User: My binder covers a mostly helical surface on a DUF7674 family protein from Streptomyces, where acidic side chains lie beside exposed tyrosines. It is an 88-residue minibinder.

Target: MVGSSQNGESRSSRPTESALVRGLLWEFFPEQRLEILALEEEEREYALSSGCDPVEVGAYTLTSEVFVQGVLTPLLAAPLLLDEDVAHRCARFLEHLLGSGRPSIREMVSTRVTDHLLGYPENWKKFRKYVGEFLLREVRERQRYYKGPF

Starting binder: MTPEQRTRRIDALLADVLQTIRVAEDEGTMNEAAQAVIDARAGFTLDTAGEPEFARVLVGMIERALETASEHQKPVLEGMLARARALA

Here is the predicted structure of the unmutated complex.
Amino acid sequence: MVGSSQNGESRSSRPTESALVRGLLWEFFPEQRLEILALEEEEREYALSSGCDPVEVGAYTLTSEVFVQGVLTPLLAAPLLLDEDVAHRCARFLEHLLGSGRPSIREMVSTRVTDHLLGYPENWKKFRKYVGEFLLREVRERQRYYKGPF
Amino acid sequence: MTPEQRTRRIDALLADVLQTIRVAEDEGTMNEAAQAVIDARAGFTLDTAGEPEFARVLVGMIERALETASEHQKPVLEGMLARARALA
Repeated sequence: MVGSSQNGESRSSRPTESALVRGLLWEFFPEQRLEILALEEEEREYALSSGCDPVEVGAYTLTSEVFVQGVLTPLLAAPLLLDEDVAHRCARFLEHLLGSGRPSIREMVSTRVTDHLLGYPENWKKFRKYVGEFLLREVRERQRYYKGPF
Repeated sequence: MTPEQRTRRIDALLADVLQTIRVAEDEGTMNEAAQAVIDARAGFTLDTAGEPEFARVLVGMIERALETASEHQKPVLEGMLARARALA
């Protein structure tokens, strides 16, 4: 298929940020598939009532609602040990996002995940042993510029 | 929807709008109106209190971006506009 530049990608048919995030969420968190579908139904409902074509749920909305609220926050609320399977899947999901090499995805992870972890130092302590090289690099760079409490 | 959920949804939508505008910019395409919205937003003190007033500001930002949006950006921004109006 010859890709036309839908999102400014003129050299190849690359997925949108939304599609990339949605695909990884679908793969890594099958328990969240119903939440993904619910958000997509909301988008269709509002688009139709407004006379628009339906659009993708935004990458930040997916990450915030499906990942952070639906997976990461409940994982880190565990009083003693984290669910290891879920913790590993979170870490791998984040490595795949950051491994995309897209500045827009790196910024999203930084503002929605890294800042969240650094704003709650006990969460970082629990999660850090699962973190791969890309996220660890982001955390260390963010710590250099982050001056709030830990 | 609770106020906390609404605040979270509005905050995420704002970030999605900005990402949509900035992705076009990152690929060598710049929309002067989109850049003006980005600059104006950067000048706001974002206290994301999640108030209906913030959602109405977001509606205005999207409406301004649509005036100069590329044909590829229009459907995305129109969908975001519909969502922003529902949150206001």

How do they meet?

Model: The binder's first helix lies across target residues G58 to T61, with charged contacts on either side, while its fourth helix reaches target E42, E43 and Y46. All structures and outcomes here are computed predictions about the interface, not measurements. Each candidate is compared with the baseline, the best design so far, and mutations always refer to the binder.

User: What about D16N+G79L+A82Y? D16 hydrogen-bonds to the target backbone from A59 to T61 and to the T61 side chain. G79 grazes target E43 and V55, and A82 rests on Y46.

Model: This candidate ranks far lower, with no reliable docking. Aspartate is well suited to accepting bonds from backbone NH groups, so losing its charge may matter, though the two bulkier residues could also contribute.

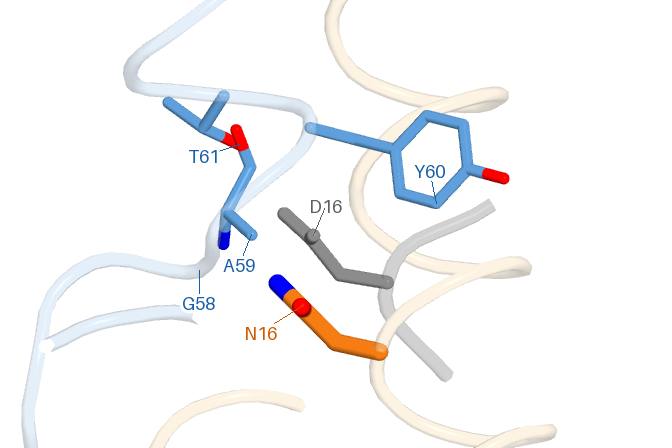
D16N laid onto the baseline pose by target G58 to T61, with the old side chain gray, the new one orange and target residues blue. Each close-up shows one of several predicted models, with close polar atoms joined by dashes; the discussion ignores those that don't recur across predictions.

User: G79P+R83A? G79 skims target E43 and V55, while R83 forms salt bridges with E42 and E43 and leans on Y46.

Model: Predicted binding is much weaker, and the binder's placement is uncertain. Alanine cannot pair with the glutamates, and proline may distort the fourth helix.

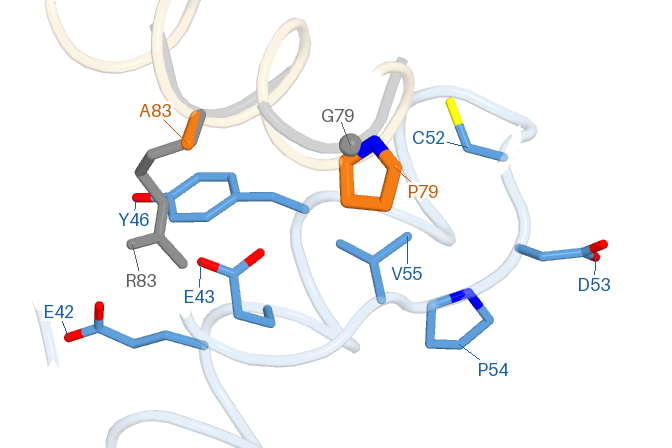
R83A and G79P laid onto the baseline pose near target E42, E43, Y46 and V55.

User: R8P+R22T+E78I? R8 pairs with target E65 and touches Q69, R22 pairs with E107, and E78 brushes C52.

Model: That is predicted to be very harmful, leaving no trustworthy pose. Plausible causes are the lost positive charges and a proline inside the main binding helix.

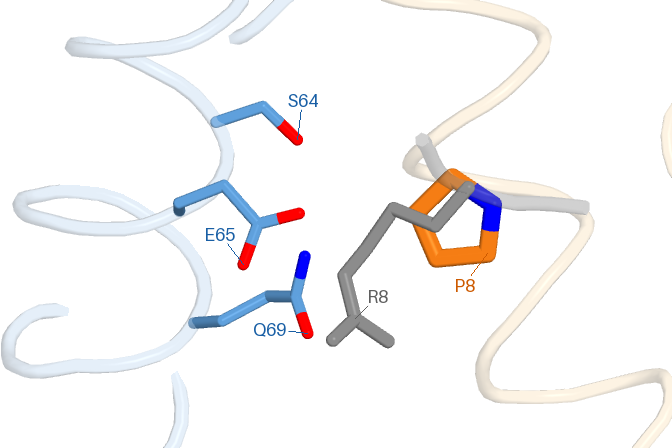
R8P beside target S64, E65 and Q69.

User: D11Y+A12Y+D16I? D11 forms a salt bridge with target R112, A12 sits against Y60 and T61, and D16 bonds to the backbone there.

Model: It ranks far lower and finds no convincing position. Isoleucine cannot make aspartate's hydrogen bonds, and tyrosine may be too large for the space at 12.

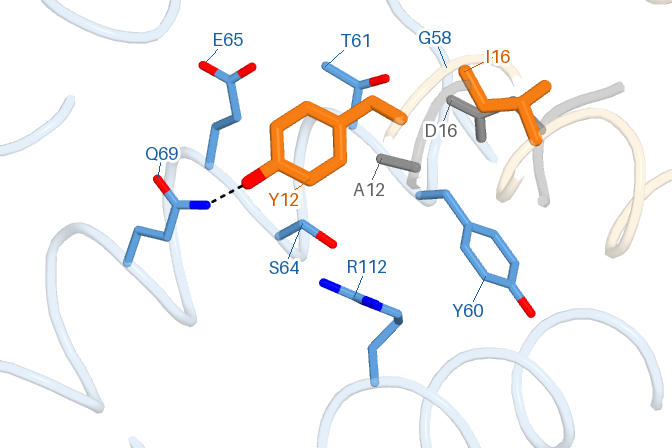
A12Y and D16I near target G58, Y60, T61 and R112.

User: A15G+A33P+G50R? A15 rests on target Y60, and the other two have no consistent target contact.

Model: Predicted binding is stronger, so this becomes the baseline. G15 only brushes target Y60 and R112, while P33 and R50 stay off the interface. These contacts do not explain the gain, and no single mutation can take the credit.

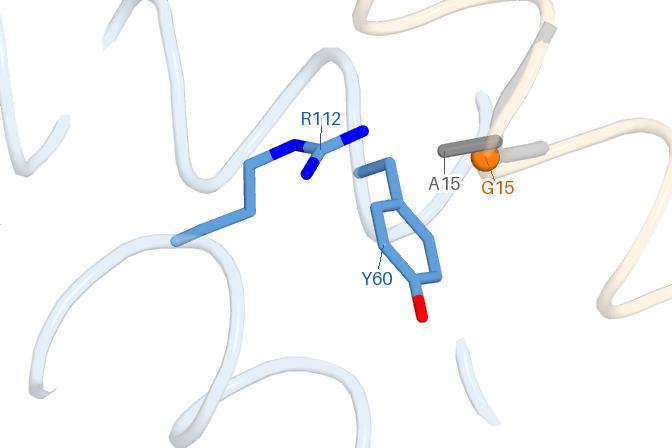
A15G beside target Y60 and R112.

User: F44R+D47H+V59I? None of these residues regularly meets the target.

Model: The set is predicted to be harmless but no help, so the baseline stays. The replacements also remain clear of the target, which probably explains the lack of effect.

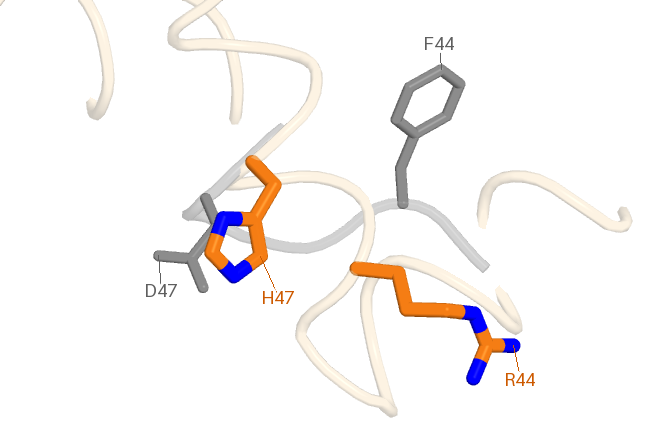
F44R and D47H, with the old binder laid onto the new pose and no target residue close enough to draw.

User: R8Q+D16F? R8 pairs with target E65, and D16 bonds to the stretch from A59 to T61.

Model: The pair is predicted to diminish binding sharply, and no dependable pose emerges. Glutamine gives up the salt bridge, while phenylalanine offers a bulky, nonpolar ring to a site that presents hydrogen-bond donors.

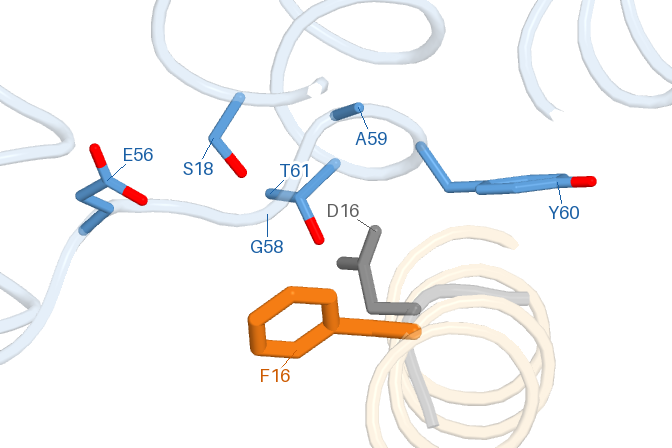
D16F laid onto the baseline pose near target G58, A59, Y60 and T61.

User: L13M+R83Y+A86G? L13 grazes target T61. R83 now pairs with E43, and both it and A86 lie against Y46.

Model: This one ranks lower. Y83 hydrogen-bonds to target E42 and still touches Y46, but G86 hardly reaches Y46, and M13 only grazes T61. Binder R9 gains a salt bridge to target E65, while D11 loses a backbone hydrogen bond to target R112. Less charge and packing from the fourth helix may account for the drop.

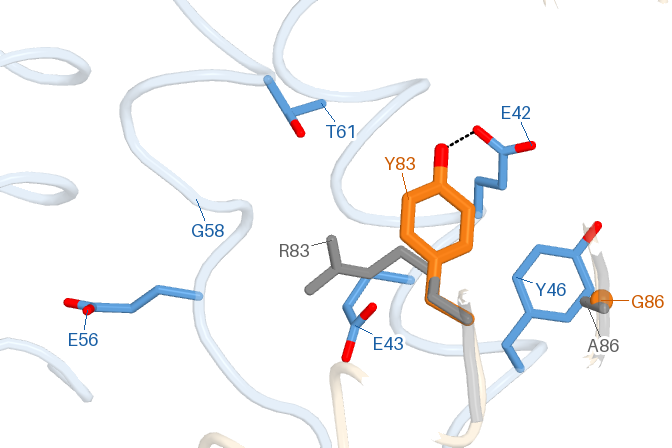
R83Y and A86G near target E42, E43 and Y46.

User: E27W+V76P+R83Q? E27 touches target R11, V76 skims V55, and R83 contacts E43 and Y46.

Model: Predicted binding is far weaker, with the docking unresolved. Again a lost charge at 83 comes together with a proline in the fourth helix, so their effects cannot be separated.

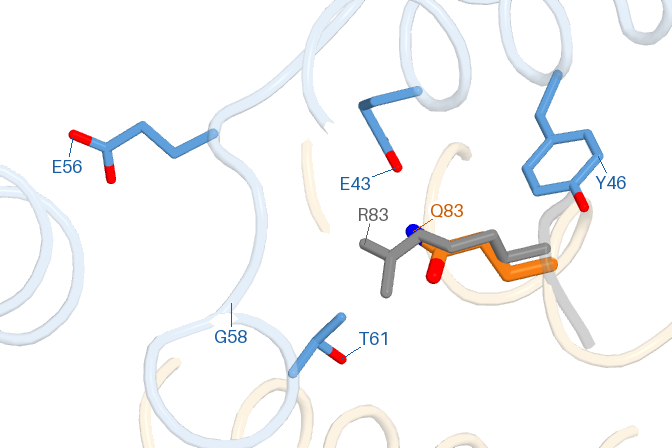
R83Q laid onto the baseline pose near target E43 and Y46.

User: R8L+A12L+E27Q? R8 meets target E65 and Q69, A12 meets Y60 and T61, and E27 meets R11.

Model: These are predicted to be very harmful. L8 loses the salt bridge and Q27 merely brushes target R14. L12 spreads across target Y60, T61, S64 and R112, but more contact need not mean a better fit: it may hold the helix away, as D11 loses its backbone bond to target R112. A new bridge from R9 to target E65 does not compensate.

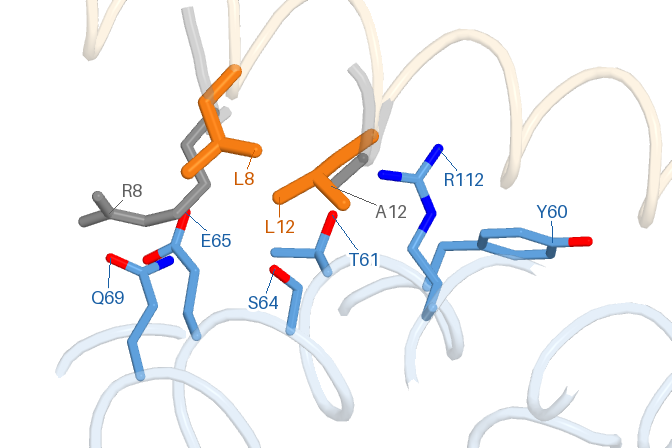
A12L and R8L near target Y60, T61, S64, E65 and R112.

User: R9L+G15W+R83M? R9 pairs with target E42 and touches E65, G15 lies near Y60 and R112, and R83 pairs with E43.

Model: The candidate ranks far lower and has no credible placement. It strips positive charge from an acidic patch, and tryptophan may crowd target Y60.

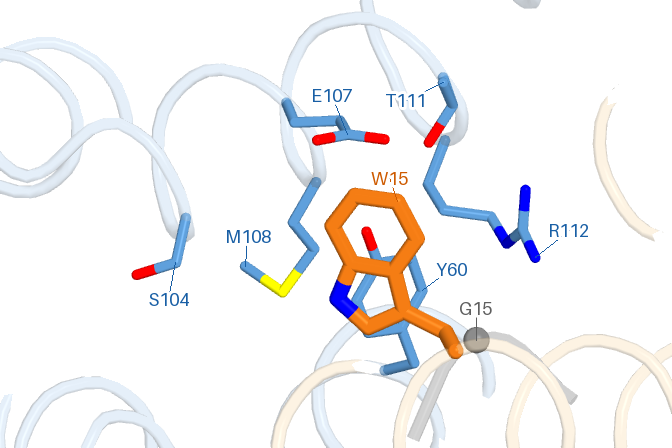
G15W laid onto the baseline pose near target Y60, M108 and R112.

User: R9S+D11H+A12S? R9 contacts target E42 and E65, D11 holds R112 by a salt bridge and a backbone bond, and A12 touches Y60 and T61.

Model: Predicted binding is much weaker. S9 scarcely reaches target E65, H11 keeps the backbone bond but not the salt bridge, and S12 touches only T61. Losing ion pairs on both sides of the helix is a likely cause.

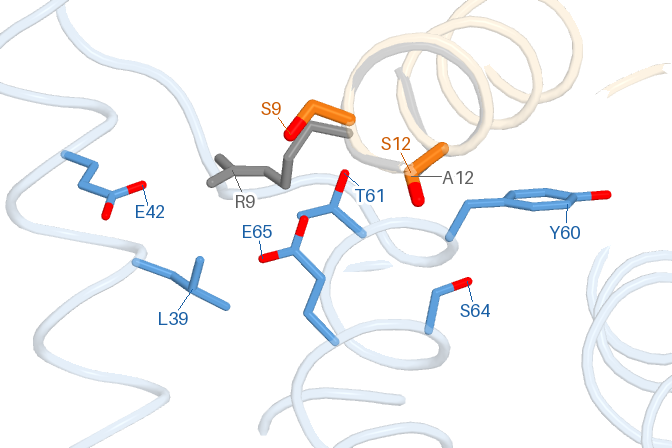
A12S and R9S near target E42, Y60, T61 and E65.

User: D11S+D26E+E78K? D11 holds target R112, D26 has no lasting contact, and E78 brushes C52.

Model: The changes are predicted to be harmless, and the baseline stands. S11 keeps the backbone bond to target R112 and replaces the salt bridge with a hydrogen bond. E26 stays clear and K78 still brushes target C52. Position 11 apparently can do without a charge.

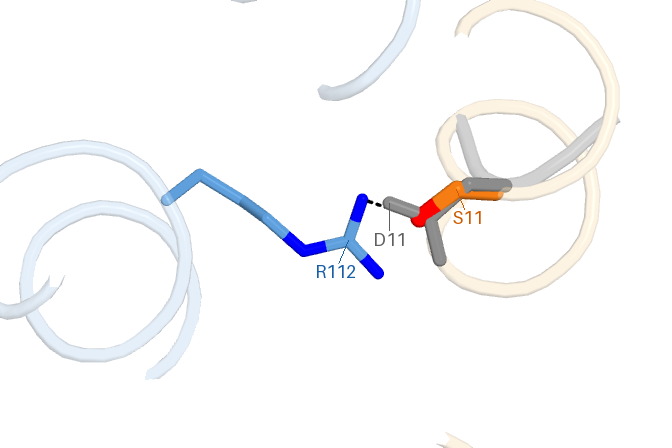
D11S beside target R112.

User: And F44R+D47H alone? Neither original residue has a steady contact.

Model: It ranks about level and is not kept. The pose shifts, yet neither new side chain engages the target. Omitting V59I makes no evident difference to the outcome.

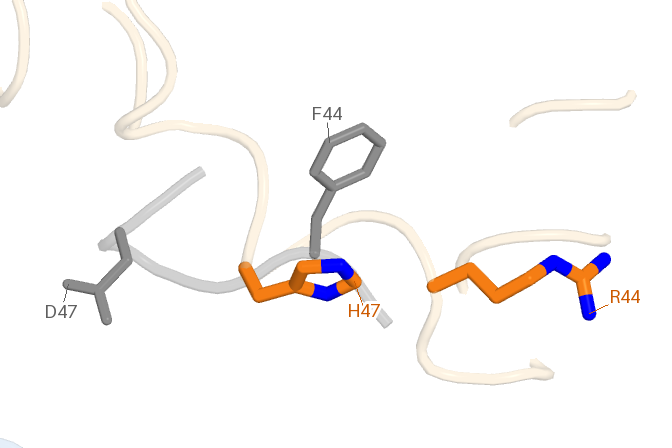
F44R and D47H, with the old binder laid onto the new pose and no target residue within drawing range.

User: L13F+D47H? L13 grazes target T61, and D47 is off the interface.

Model: This is predicted to boost binding greatly and becomes the baseline. F13 settles against target T61, H47 meets Y46, and the pose shifts. Binder R9 gains a salt bridge to target E65, V23 reaches target E17, and V37 reaches target V55. Binder R83 and A86 release target Y46, and R83 also loses E43.

The second helix thus takes over from the fourth. D47H brings no gain alongside F44R, so the ring at 13 may encourage this arrangement, but L13F is not tested alone.

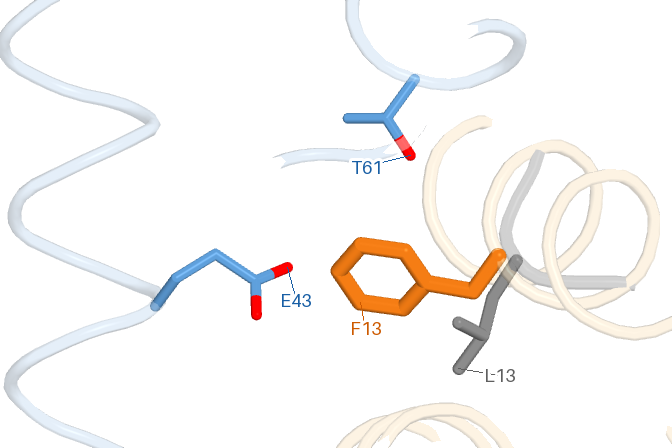
L13F near target E43 and T61.

User: R8G+V23L+A40L? R8 contacts target E65 and Q69, V23 rests on E17, and A40 skims Y46 and V55.

Model: Predicted binding is far weaker. G8 and L23 make only glancing contacts, and L40 has no steady one. The pose shifts, returning R83 to target E43 and Y46, while R9 loses its E65 bridge, D11 its backbone bond to R112, and F13 its hold on T61. The missing arginine and added bulk may together unseat the first helix.

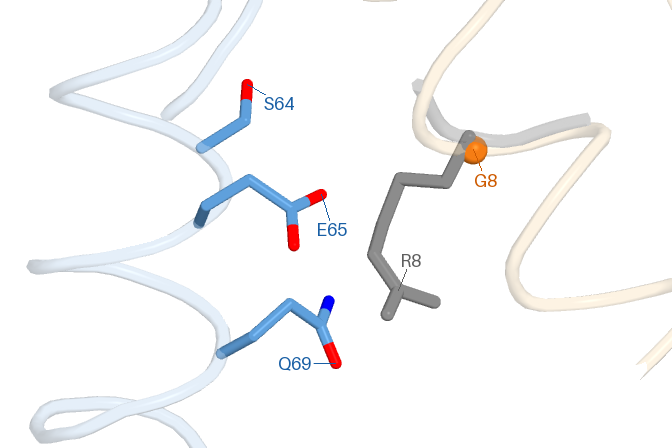
R8G beside target S64, E65 and Q69.

User: F13H+F44R+A69G? F13 lies on target T61, F44 now lies on E43 and Y46, and A69 is in a loop without steady contacts.

Model: The rank is essentially unchanged, so the baseline holds. H13 still rests on target T61, suggesting that either ring fits, and G69 stays clear. R44 keeps its packing and adds salt bridges to target E42 and E43. R22 pairs with target E107, but R8 loses its bridge to E65, so gains and losses may cancel.

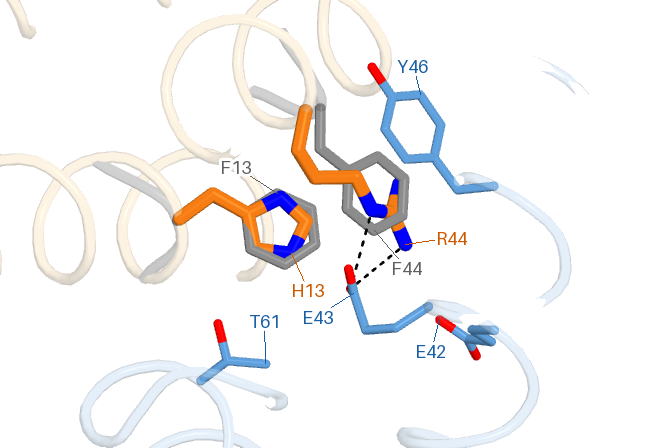
F44R and F13H near target E42, E43, Y46 and T61.

User: R8A+D16S? R8 pairs with target E65, and D16 bonds to A59, Y60 and T61.

Model: It is predicted to diminish binding. A8 makes only faint contacts. S16 keeps hydrogen bonds to target Y60 and T61 but loses A59, while binder A12 and V37 slip off target T61 and V55. Serine seems a partial substitute for aspartate, though the lost arginine may also count.

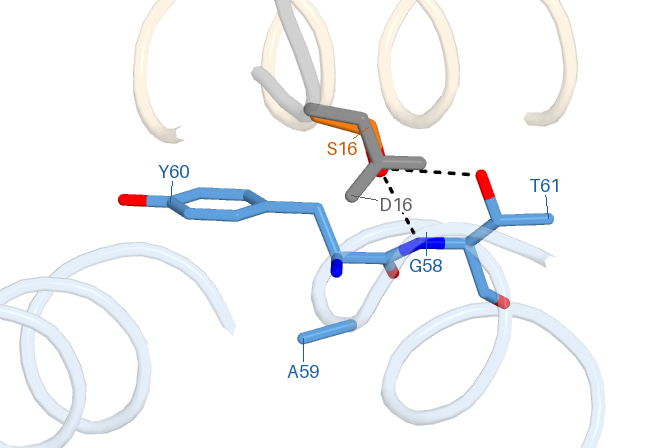
D16S beside target G58, A59, Y60 and T61.

User: Which design is best overall, and what does this target want?

Model: The best carries L13F+A15G+A33P+D47H+G50R. It ranks far higher than the start, with a confidently predicted interface.

Final binder: MTPEQRTRRIDAFLGDVLQTIRVAEDEGTMNEPAQAVIDARAGFTLHTAREPEFARVLVGMIERALETASEHQKPVLEGMLARARALA

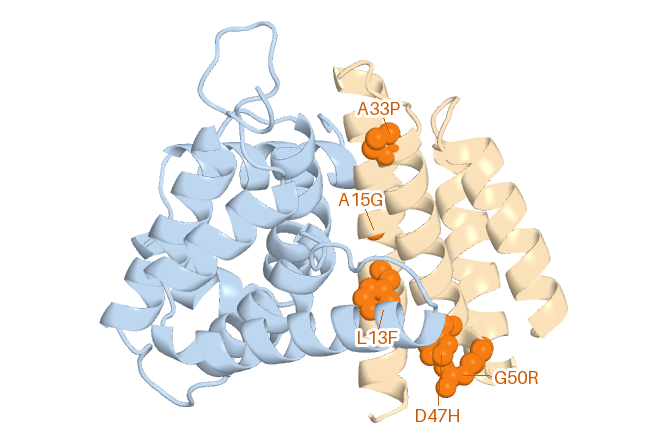
The final complex, with the target pale blue, the binder pale orange and side chains that differ from the start as orange spheres.

The predictions favor an aspartate at 16, bonded to the target backbone from A59 to T61, and arginines at 8 and 9, facing target E65 and E42. Every candidate replacing one of these ranks lower, although always with other mutations present. Nearby, they favor small residues at 12 and 15, a ring at 13 against target T61, and aspartate or serine at 11 for target R112.

In the final pose, binder Q19 and V23 cover target E17, and E27 pairs with target R14. On the second helix, V37 meets target V55, R41 bonds to target S18 and E56, and F44 and H47 lie against target Y46, with arginine also tolerated at 44.

The predictions argue against hydrophobic residues at 16, bulk at 12 or 15, prolines within the contacting helices, and removing positive charge opposite the target's glutamates.